# A nanobody at the helical face of a YozE SAM-like protein

The surface this nanobody covers is mostly helical, with hydrophobic side chains set among acidic and polar ones and a loop along one edge. It belongs to a YozE SAM-like domain-containing protein from Vagococcus. All structures here are computed, and each verdict on binding comes from assessing a modelled interface, not from measurement.

Target sequence: MRNKSFHQFVQTKRNPKATDALATLAEEICQDSQFPRFSTEYNEISRYLEDSVNYVQSMDHFDVLWQQYEENT

Starting nanobody: QVQLVETGGGLVQAGGSLRLSCAASGNTSNIYYMGWYRQAPGKQRELVAAIRLSGRTEYADSVQGRFTISRDNAKNAVYLQMNSLTPEDTAVYFCNAVRLLPDSPDGEEEYWGQGTQVTVSS

A model of the two together, with the target as the first chain:
Amino acid sequence: MRNKSFHQFVQTKRNPKATDALATLAEEICQDSQFPRFSTEYNEISRYLEDSVNYVQSMDHFDVLWQQYEENT
Amino acid sequence: QVQLVETGGGLVQAGGSLRLSCAASGNTSNIYYMGWYRQAPGKQRELVAAIRLSGRTEYADSVQGRFTISRDNAKNAVYLQMNSLTPEDTAVYFCNAVRLLPDSPDGEEEYWGQGTQVTVSS
């Protein structure tokens, strides 16, 4: 159980000057008005990213962000 | 820079078992793929098993059902349990890892261990 949602965590990682794959994905997530912003559930968010958006280059990039979320909550 | 160190190789009789371990050290952030490849003398290096951060696994047909890959993401370590070994499994086994780099959209880096010898006697 987590005190912070994944979307809230990703907002703390925003760096608009960074160009790497993780920063790019983080920015897209933060700009996505339809994102499940209260979710703490991997399966819910992974299915959303696979099914509902077109900005994910690789689900491995999401999995790295998710690992960082787990380490910080 | 990431260094991969394999352990657990050795000599075993046909039908026996071995467990290989690989630990990553150095800058291990953002490793998303770890796996095992093998190379017998005179043959091409081939995939044996791989595992992603999601836990999704991949096996060569020749080892399916006999080998099991697992990981400890906190330690950046991967393990290969090898059961029902045959002489055809004799090879040098290499650990492999792929890490995302922070300095470009497509940047990633692939790392290889030095290899550990597995020899299965008949």

Numbering runs sequentially along each chain, not by an antibody scheme. At the outset, the nanobody's CDR1 residues Asn30 and Tyr32 and CDR2 residues Arg52 and Leu53 meet the target between Asp60 and Gln68. In CDR3, Leu100 lies against the target's Leu22, His61 and Val64, and Pro105 rests on its Thr19.

Every mutation is in the nanobody. Each variant is made from and compared with the best design so far, called the parent sequence.

## CDR2 and CDR3 against the helices

What happens if we mutate arginine 52 to tyrosine and leucine 100 to valine together?

Result: The pair is predicted to be harmful. In the parent sequence, Arg52 forms a salt bridge with the target's Asp60, while Leu100 nestles against Leu22, His61 and Val64. Tyrosine has no positive charge and valine has less reach, so either could be responsible. The variant has no reliable modelled placement.

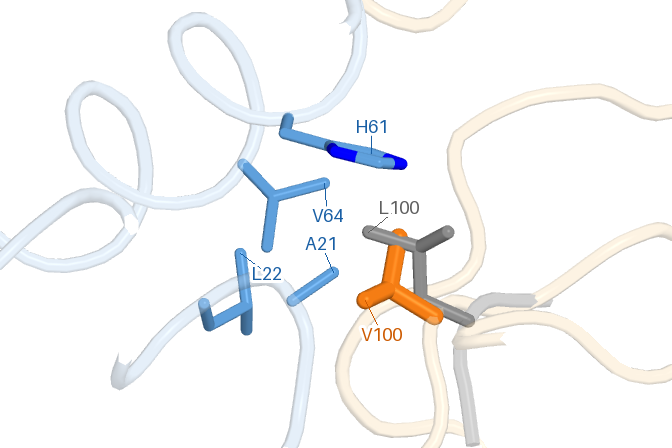
Leucine 100 to valine beside the target's Ala21, Leu22, His61 and Val64, with the old side chain gray, the new one orange and target residues blue. Each close-up shows one of several predicted models, with close polar atoms joined by dashes; the text goes by what most predictions agree on, which may be fewer bonds.

How does the single mutation of arginine 52 to glycine fare?

Result: It is predicted to be deleterious. Glycine has no side chain to pair with the target's Asp60, and it makes CDR2 more flexible. The complex cannot be modelled with confidence, plausibly because the salt bridge helps position the nanobody.

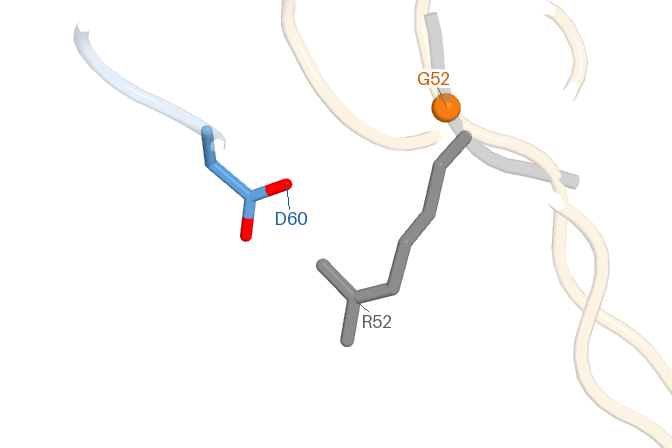
Arginine 52 to glycine, shown with the target's Asp60.

What about leucine 100 to tyrosine, in CDR3?

Result: This mutation is predicted to be harmful. Leucine's branched hydrocarbon suits the largely nonpolar patch at the target's Leu22, His61 and Val64. A longer, flat ring with a hydroxyl may fit poorly there, though the variant's position is too uncertain to show a clash.

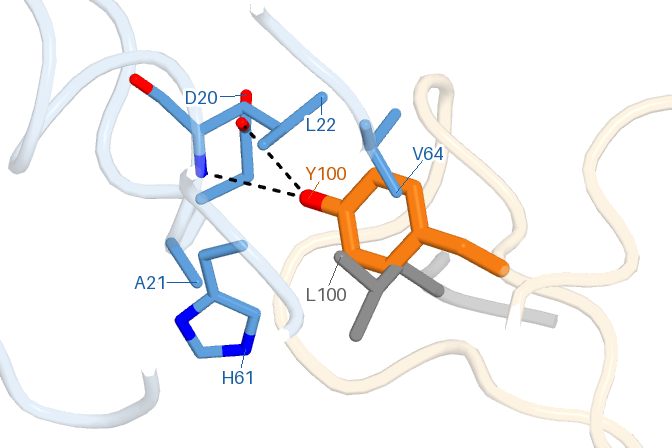
Leucine 100 to tyrosine among the target's Asp20, Ala21, Leu22, His61 and Val64.

Back in CDR2, what follows from mutating arginine 52 to tryptophan?

Result: Tryptophan is predicted to be deleterious, and no dependable arrangement of the two proteins emerges. Its ring offers a broad surface but cannot form arginine's salt bridge with the target's Asp60. Bulk appears to be no substitute for charge here.

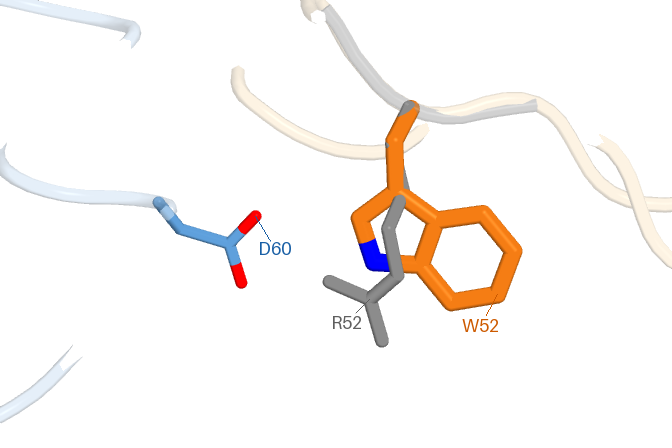
Arginine 52 to tryptophan near the target's Asp60, with the variant laid onto the earlier design's pose.

Suppose we combine leucine 53 to methionine, in CDR2, with aspartate 103 to glycine, in CDR3?

Result: The combination is predicted to be harmful. Leu53 normally lies against the target's Asp63 and Val64, while Asp103 only grazes Asp20. Methionine and glycine both add flexibility, but the model does not settle on a binding position, and this variant cannot apportion the blame. The starting design remains the parent sequence.

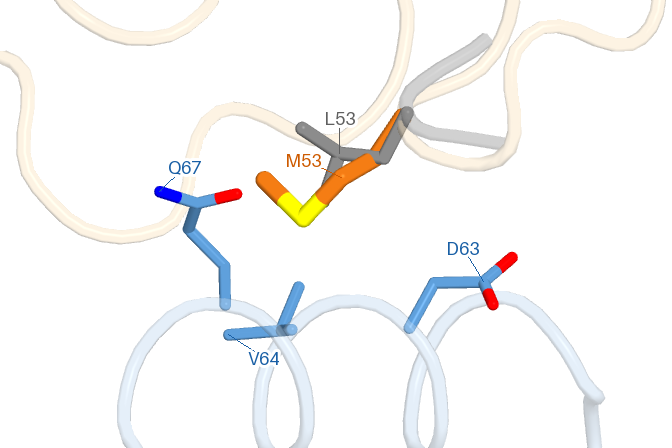
Leucine 53 to methionine beside the target's Asp63, Val64 and Gln67.

## Along CDR3

What comes of pairing valine 98 to lysine with aspartate 103 to asparagine?

Result: Together they are predicted to be beneficial, and both enter the parent sequence. Position 98 has no lasting contact with the target as either valine or lysine. Position 103 goes from brushing the target's Asp20 to hydrogen bonding with it through the nanobody's backbone.

Removing one negative charge and adding a positive one may suit this acidic surface. Neither mutation is tested alone, so the credit belongs to the pair.

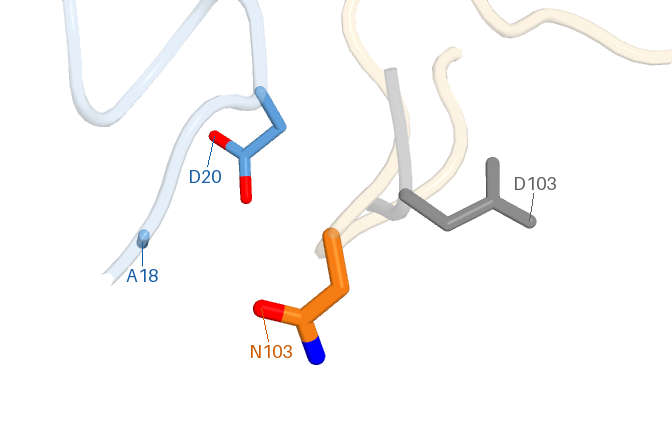
Aspartate 103 to asparagine, with the target's Ala18 and Asp20.

On this new parent sequence, what does leucine 100 to asparagine do?

Result: It is predicted to be strongly deleterious, leaving no trustworthy model of the complex. Asparagine is close to leucine in size, but would bring a polar amide to the target's Leu22, His61 and Val64. Taken with tyrosine, this suggests that the patch needs both a nonpolar side chain and a suitable shape.

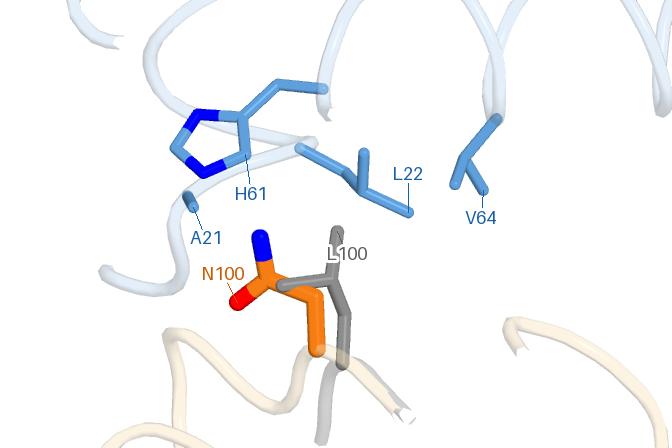
Leucine 100 to asparagine near the target's Ala21, Leu22, His61 and Val64, with the variant laid onto the earlier design's pose.

## CDR1 and CDR2 along the Asp60 to Gln68 helix

How does the interface respond to arginine 52 to lysine?

Result: The exchange is predicted to be harmful. Arg52 now both presses against the target's Asp60 and forms a salt bridge with it, and lysine does the same, so the contacts do not explain the loss. Arginine's broad guanidinium group may offer better hydrogen-bond geometry, which would fit the poorer showing of every replacement tried here.

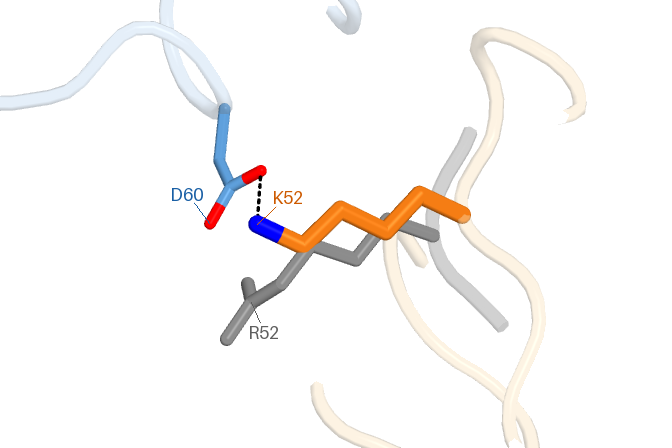
Arginine 52 to lysine next to the target's Asp60.

In CDR1, what is the effect of asparagine 30 to phenylalanine?

Result: Phenylalanine is predicted to be deleterious. Asn30 touches the target's Val64 and hydrogen bonds to Gln68. The ring keeps the Val64 contact and reaches Leu22, but cannot make the hydrogen bond. Added hydrophobic contact is therefore no guarantee of a better design.

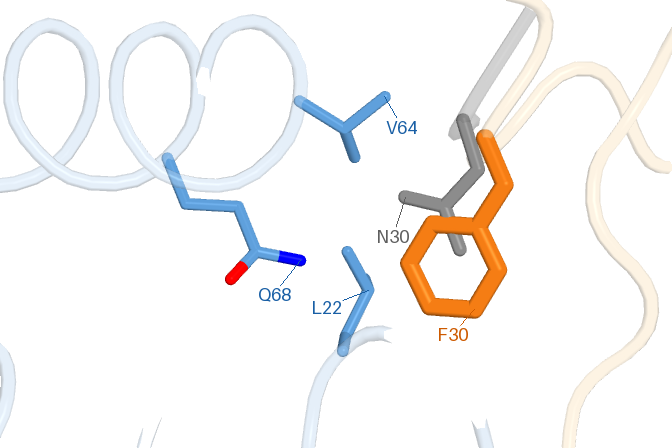
Asparagine 30 to phenylalanine, with the target's Leu22, Val64 and Gln68.

And tyrosine 32 to alanine, in the same loop?

Result: This variant is predicted to be very harmful. Tyr32 lies against the target's Asp60, the residue that Arg52 also engages. Alanine removes the ring, and the nanobody can no longer be placed with assurance. The tyrosine may fill space around the salt bridge or support the neighbouring loops.

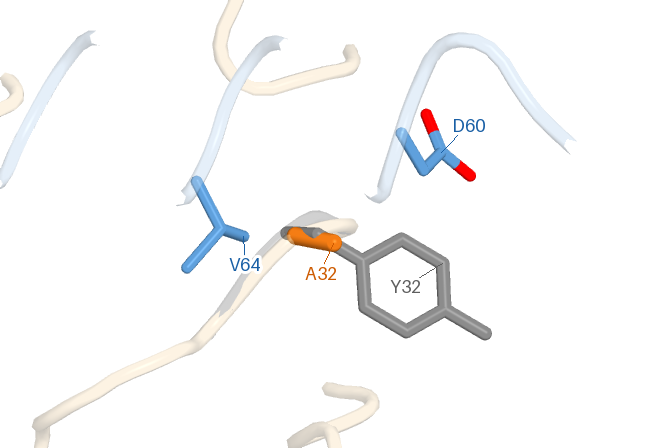
Tyrosine 32 to alanine near the target's Asp60 and Val64.

What does leucine 53 to methionine do by itself?

Result: Alone, on the present parent sequence, it is predicted to be strongly deleterious. Leucine's contact with the target's Asp63 and Val64 gives way to an unresolved binding position. Both side chains are hydrophobic, so leucine's compact, branched shape probably matters. Methionine could thus account for the earlier paired result, though that does not clear glycine 103.

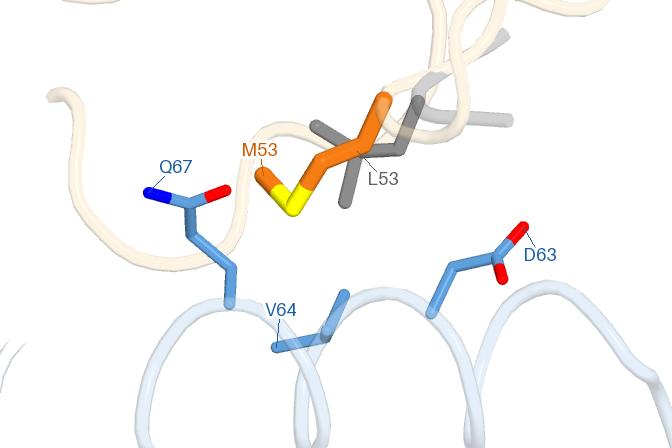
Leucine 53 to methionine, drawn with the target's Asp63, Val64 and Gln67.

Returning to CDR1, what about asparagine 30 to glycine?

Result: The mutation is predicted to be neutral, and the parent sequence keeps Asn30. Glycine gives up the hydrogen bond to the target's Gln68 and only skims Val64. That bond therefore seems dispensable, and phenylalanine's cost more likely comes from its bulk or its effect on the loop.

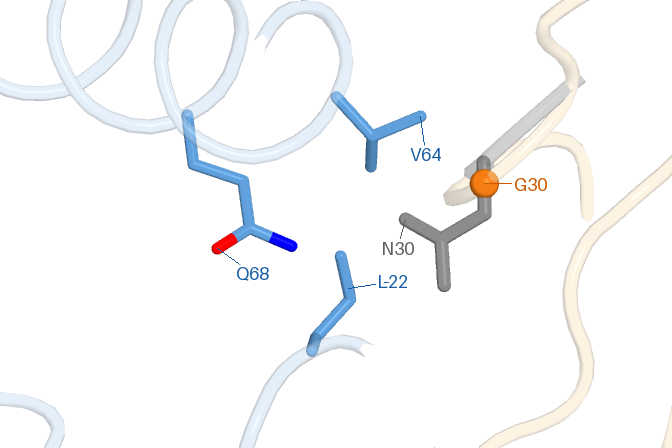
Asparagine 30 to glycine beside the target's Leu22, Val64 and Gln68.

## CDR3 and the region around Asp20

What happens when we mutate proline 102 to phenylalanine?

Result: This is predicted to be helpful, and Phe102 joins the parent sequence. Proline scarcely reaches the target's Asp20, whereas the ring settles against Lys13, Leu22, Ala23, Leu65 and Gln68. It probably benefits from covering nonpolar surface, including the hydrocarbon part of the lysine.

The rest of CDR3 adjusts too. Asn103 gains a hydrogen bond to the target's Asn15 and close contact with Asn15 and Ala18, while Pro105 leaves Thr19.

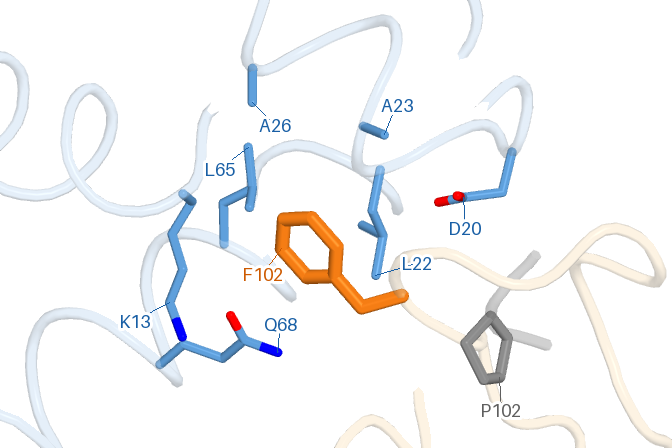
Proline 102 to phenylalanine among the target's Lys13, Asp20, Leu22, Ala23, Leu65 and Gln68.

How do phenylalanine 102 to isoleucine and asparagine 103 to histidine fare together?

Result: The pair is predicted to be highly deleterious. Isoleucine leaves the ring's site and merely brushes the target's Asp20. Histidine keeps the backbone hydrogen bond to Asp20 but loses Asn15 and Ala18.

Pro105 returns to the target's Thr19, but Ser104 loses its backbone bond to Asp20, and Arg52 fits less closely against Asp60. The loop seems to be reseated, and either mutation could be the cause.

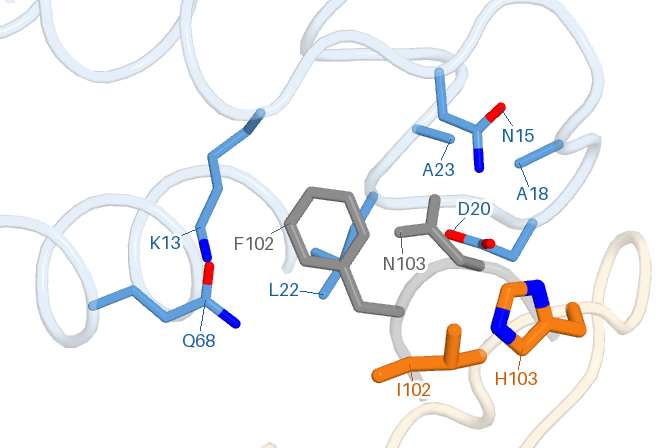
Phenylalanine 102 to isoleucine and asparagine 103 to histidine, with the target's Lys13, Asn15, Ala18, Asp20, Leu22 and Ala23.

What if the only mutation is phenylalanine 102 to arginine?

Result: Arginine is predicted to be severely harmful. It makes a salt bridge with the target's Asp20 and touches Leu22, but abandons Lys13, Ala23, Leu65 and Gln68. Asn103 also loses Asn15, and Arg52 sits less snugly on Asp60. An exposed charge pair apparently cannot replace a well-seated aromatic ring.

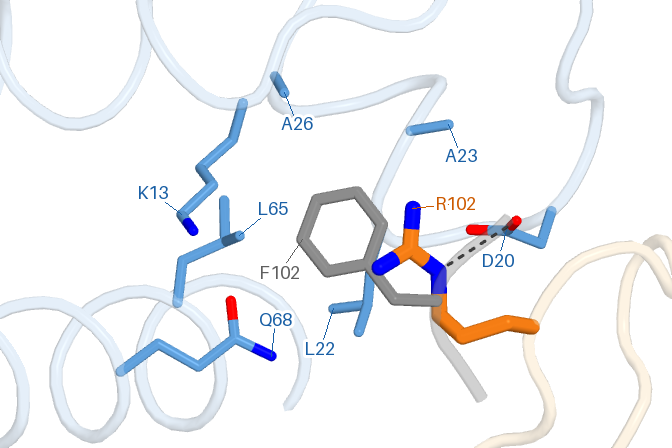
Phenylalanine 102 to arginine near the target's Lys13, Asp20, Leu22, Ala23, Leu65 and Gln68.

What follows from leucine 101 to isoleucine with asparagine 103 to glutamate?

Result: This variant is predicted to be strongly deleterious. Leu101 only skirts the target's Asp20 and Leu22, and isoleucine just skirts Asp20. Glu103 holds none of asparagine's contacts with Asn15, Ala18 or Asp20, and Phe102 slips away from Lys13, Ala23 and Leu65.

Glutamate may be repelled by Asp20, or isoleucine's branching near the backbone may distort the loop. Their effects cannot be separated here.

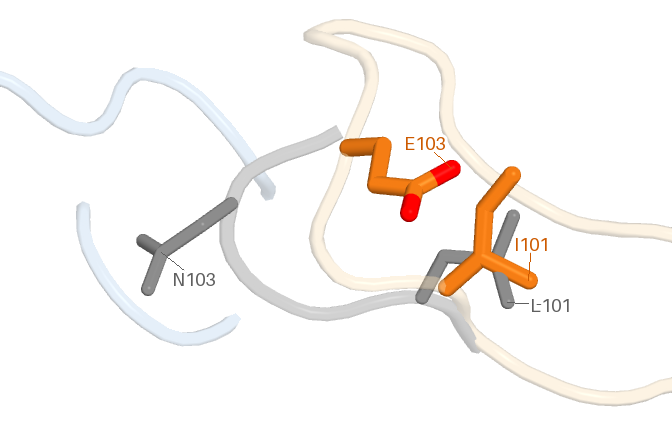
Asparagine 103 to glutamate and leucine 101 to isoleucine, with the old binder laid onto the new pose and no target residue close enough to draw.

Further along CDR3, what does glycine 107 to aspartate do?

Result: Aspartate is predicted to be beneficial and is carried into the parent sequence. Glycine makes only a glancing contact with the target's Asp20. Asp107 rests against Ala21 and hydrogen bonds to its backbone, although Phe102 loses contact with Leu65.

Ala21 lies at the start of a helix, where backbone NH groups lack their usual partners. A short carboxylate suits such a site, which may explain the gain so close to an acidic residue.

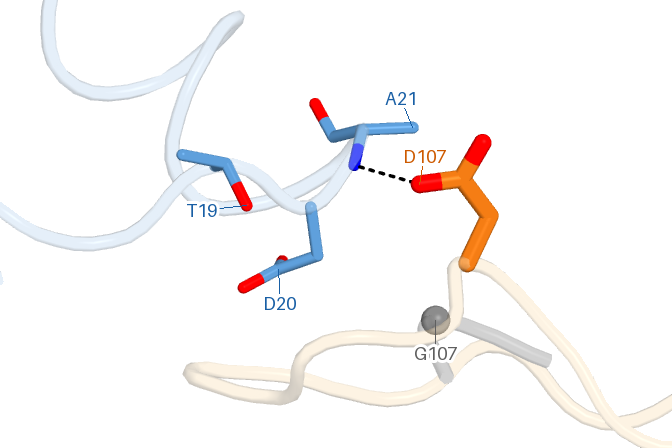
Glycine 107 to aspartate beside the target's Thr19, Asp20 and Ala21.

## The leucines at positions 53 and 101

In CDR2, what is the outcome of leucine 53 to proline?

Result: Proline is predicted to be very harmful. Leu53 at this stage covers the target's Asp63, Val64 and Gln67, while proline only grazes Gln67. Phe102 picks up Leu65 and Gln68, without making up the loss. Proline has less reach and constrains the backbone, so, like methionine, it probably fails to reproduce leucine's fit.

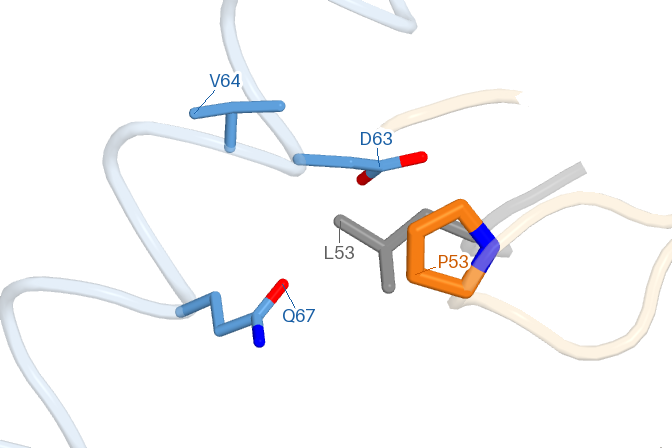
Leucine 53 to proline, with the target's Asp63, Val64 and Gln67.

And in CDR3, leucine 101 to glutamine?

Result: The mutation is predicted to be highly deleterious. Both side chains make only faint contact with the target's Asp20 and Leu22, so their own contacts do not explain this.

Elsewhere, Phe102 regains the target's Leu65, but Asp107 shifts from resting on Ala21 to pressing against Asp20, bringing like charges together. Leu101 may help hold CDR3 in shape, which would also fit the variant containing isoleucine.

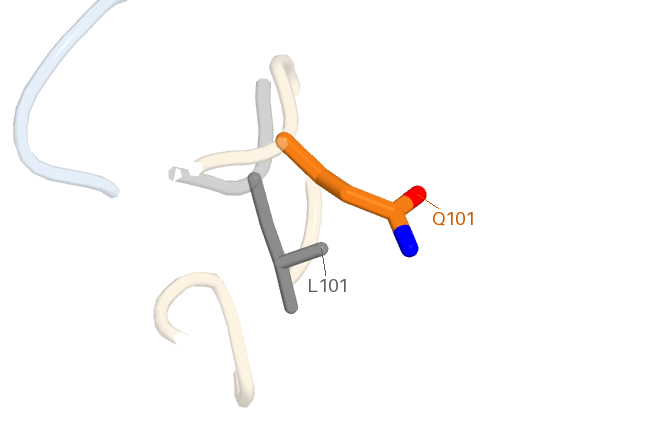
Leucine 101 to glutamine, with no target residue near enough to be drawn.

## The whole interface

The best design carries valine 98 to lysine, proline 102 to phenylalanine, aspartate 103 to asparagine and glycine 107 to aspartate, all in CDR3. It is predicted to bind far better than the starting nanobody, with moderate confidence in the modelled interface.

Final nanobody: QVQLVETGGGLVQAGGSLRLSCAASGNTSNIYYMGWYRQAPGKQRELVAAIRLSGRTEYADSVQGRFTISRDNAKNAVYLQMNSLTPEDTAVYFCNAKRLLFNSPDDEEEYWGQGTQVTVSS

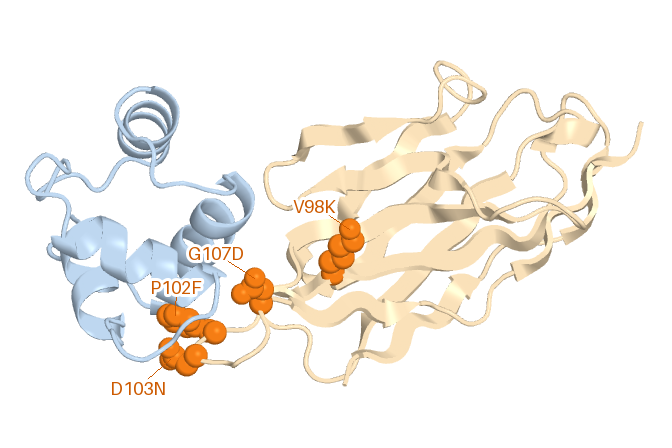
The final complex, with the target pale blue, the nanobody pale orange and the side chains that differ from the start as orange spheres.

What does this target want from a binder? Along its Asp60 to Gln68 helix, the predictions favor arginine at nanobody position 52 and tyrosine at 32, both meeting Asp60. They favor branched, nonpolar leucines at 53, over Asp63, Val64 and Gln67, and at 100, against Leu22, His61 and Val64. Position 30 accepts asparagine or glycine.

Around the target's loop, they favor an aromatic ring at 102 against Lys13, Leu22 and Ala23, and a neutral amide at 103 beside Asn15 and Ala18. The nanobody's backbone at 103 and 104 bonds to Asp20, and a short acidic side chain at 107 meets the backbone of Ala21. Leu101 is worth keeping despite its slight contact, while Lys98 is supported only in combination with Asn103.

The predictions argue against a bulky ring at 30, removing the ring at 32, replacing Arg52 or the leucines even with similar residues, trading Phe102 for a salt bridge, and letting an acidic side chain crowd the target's Asp20.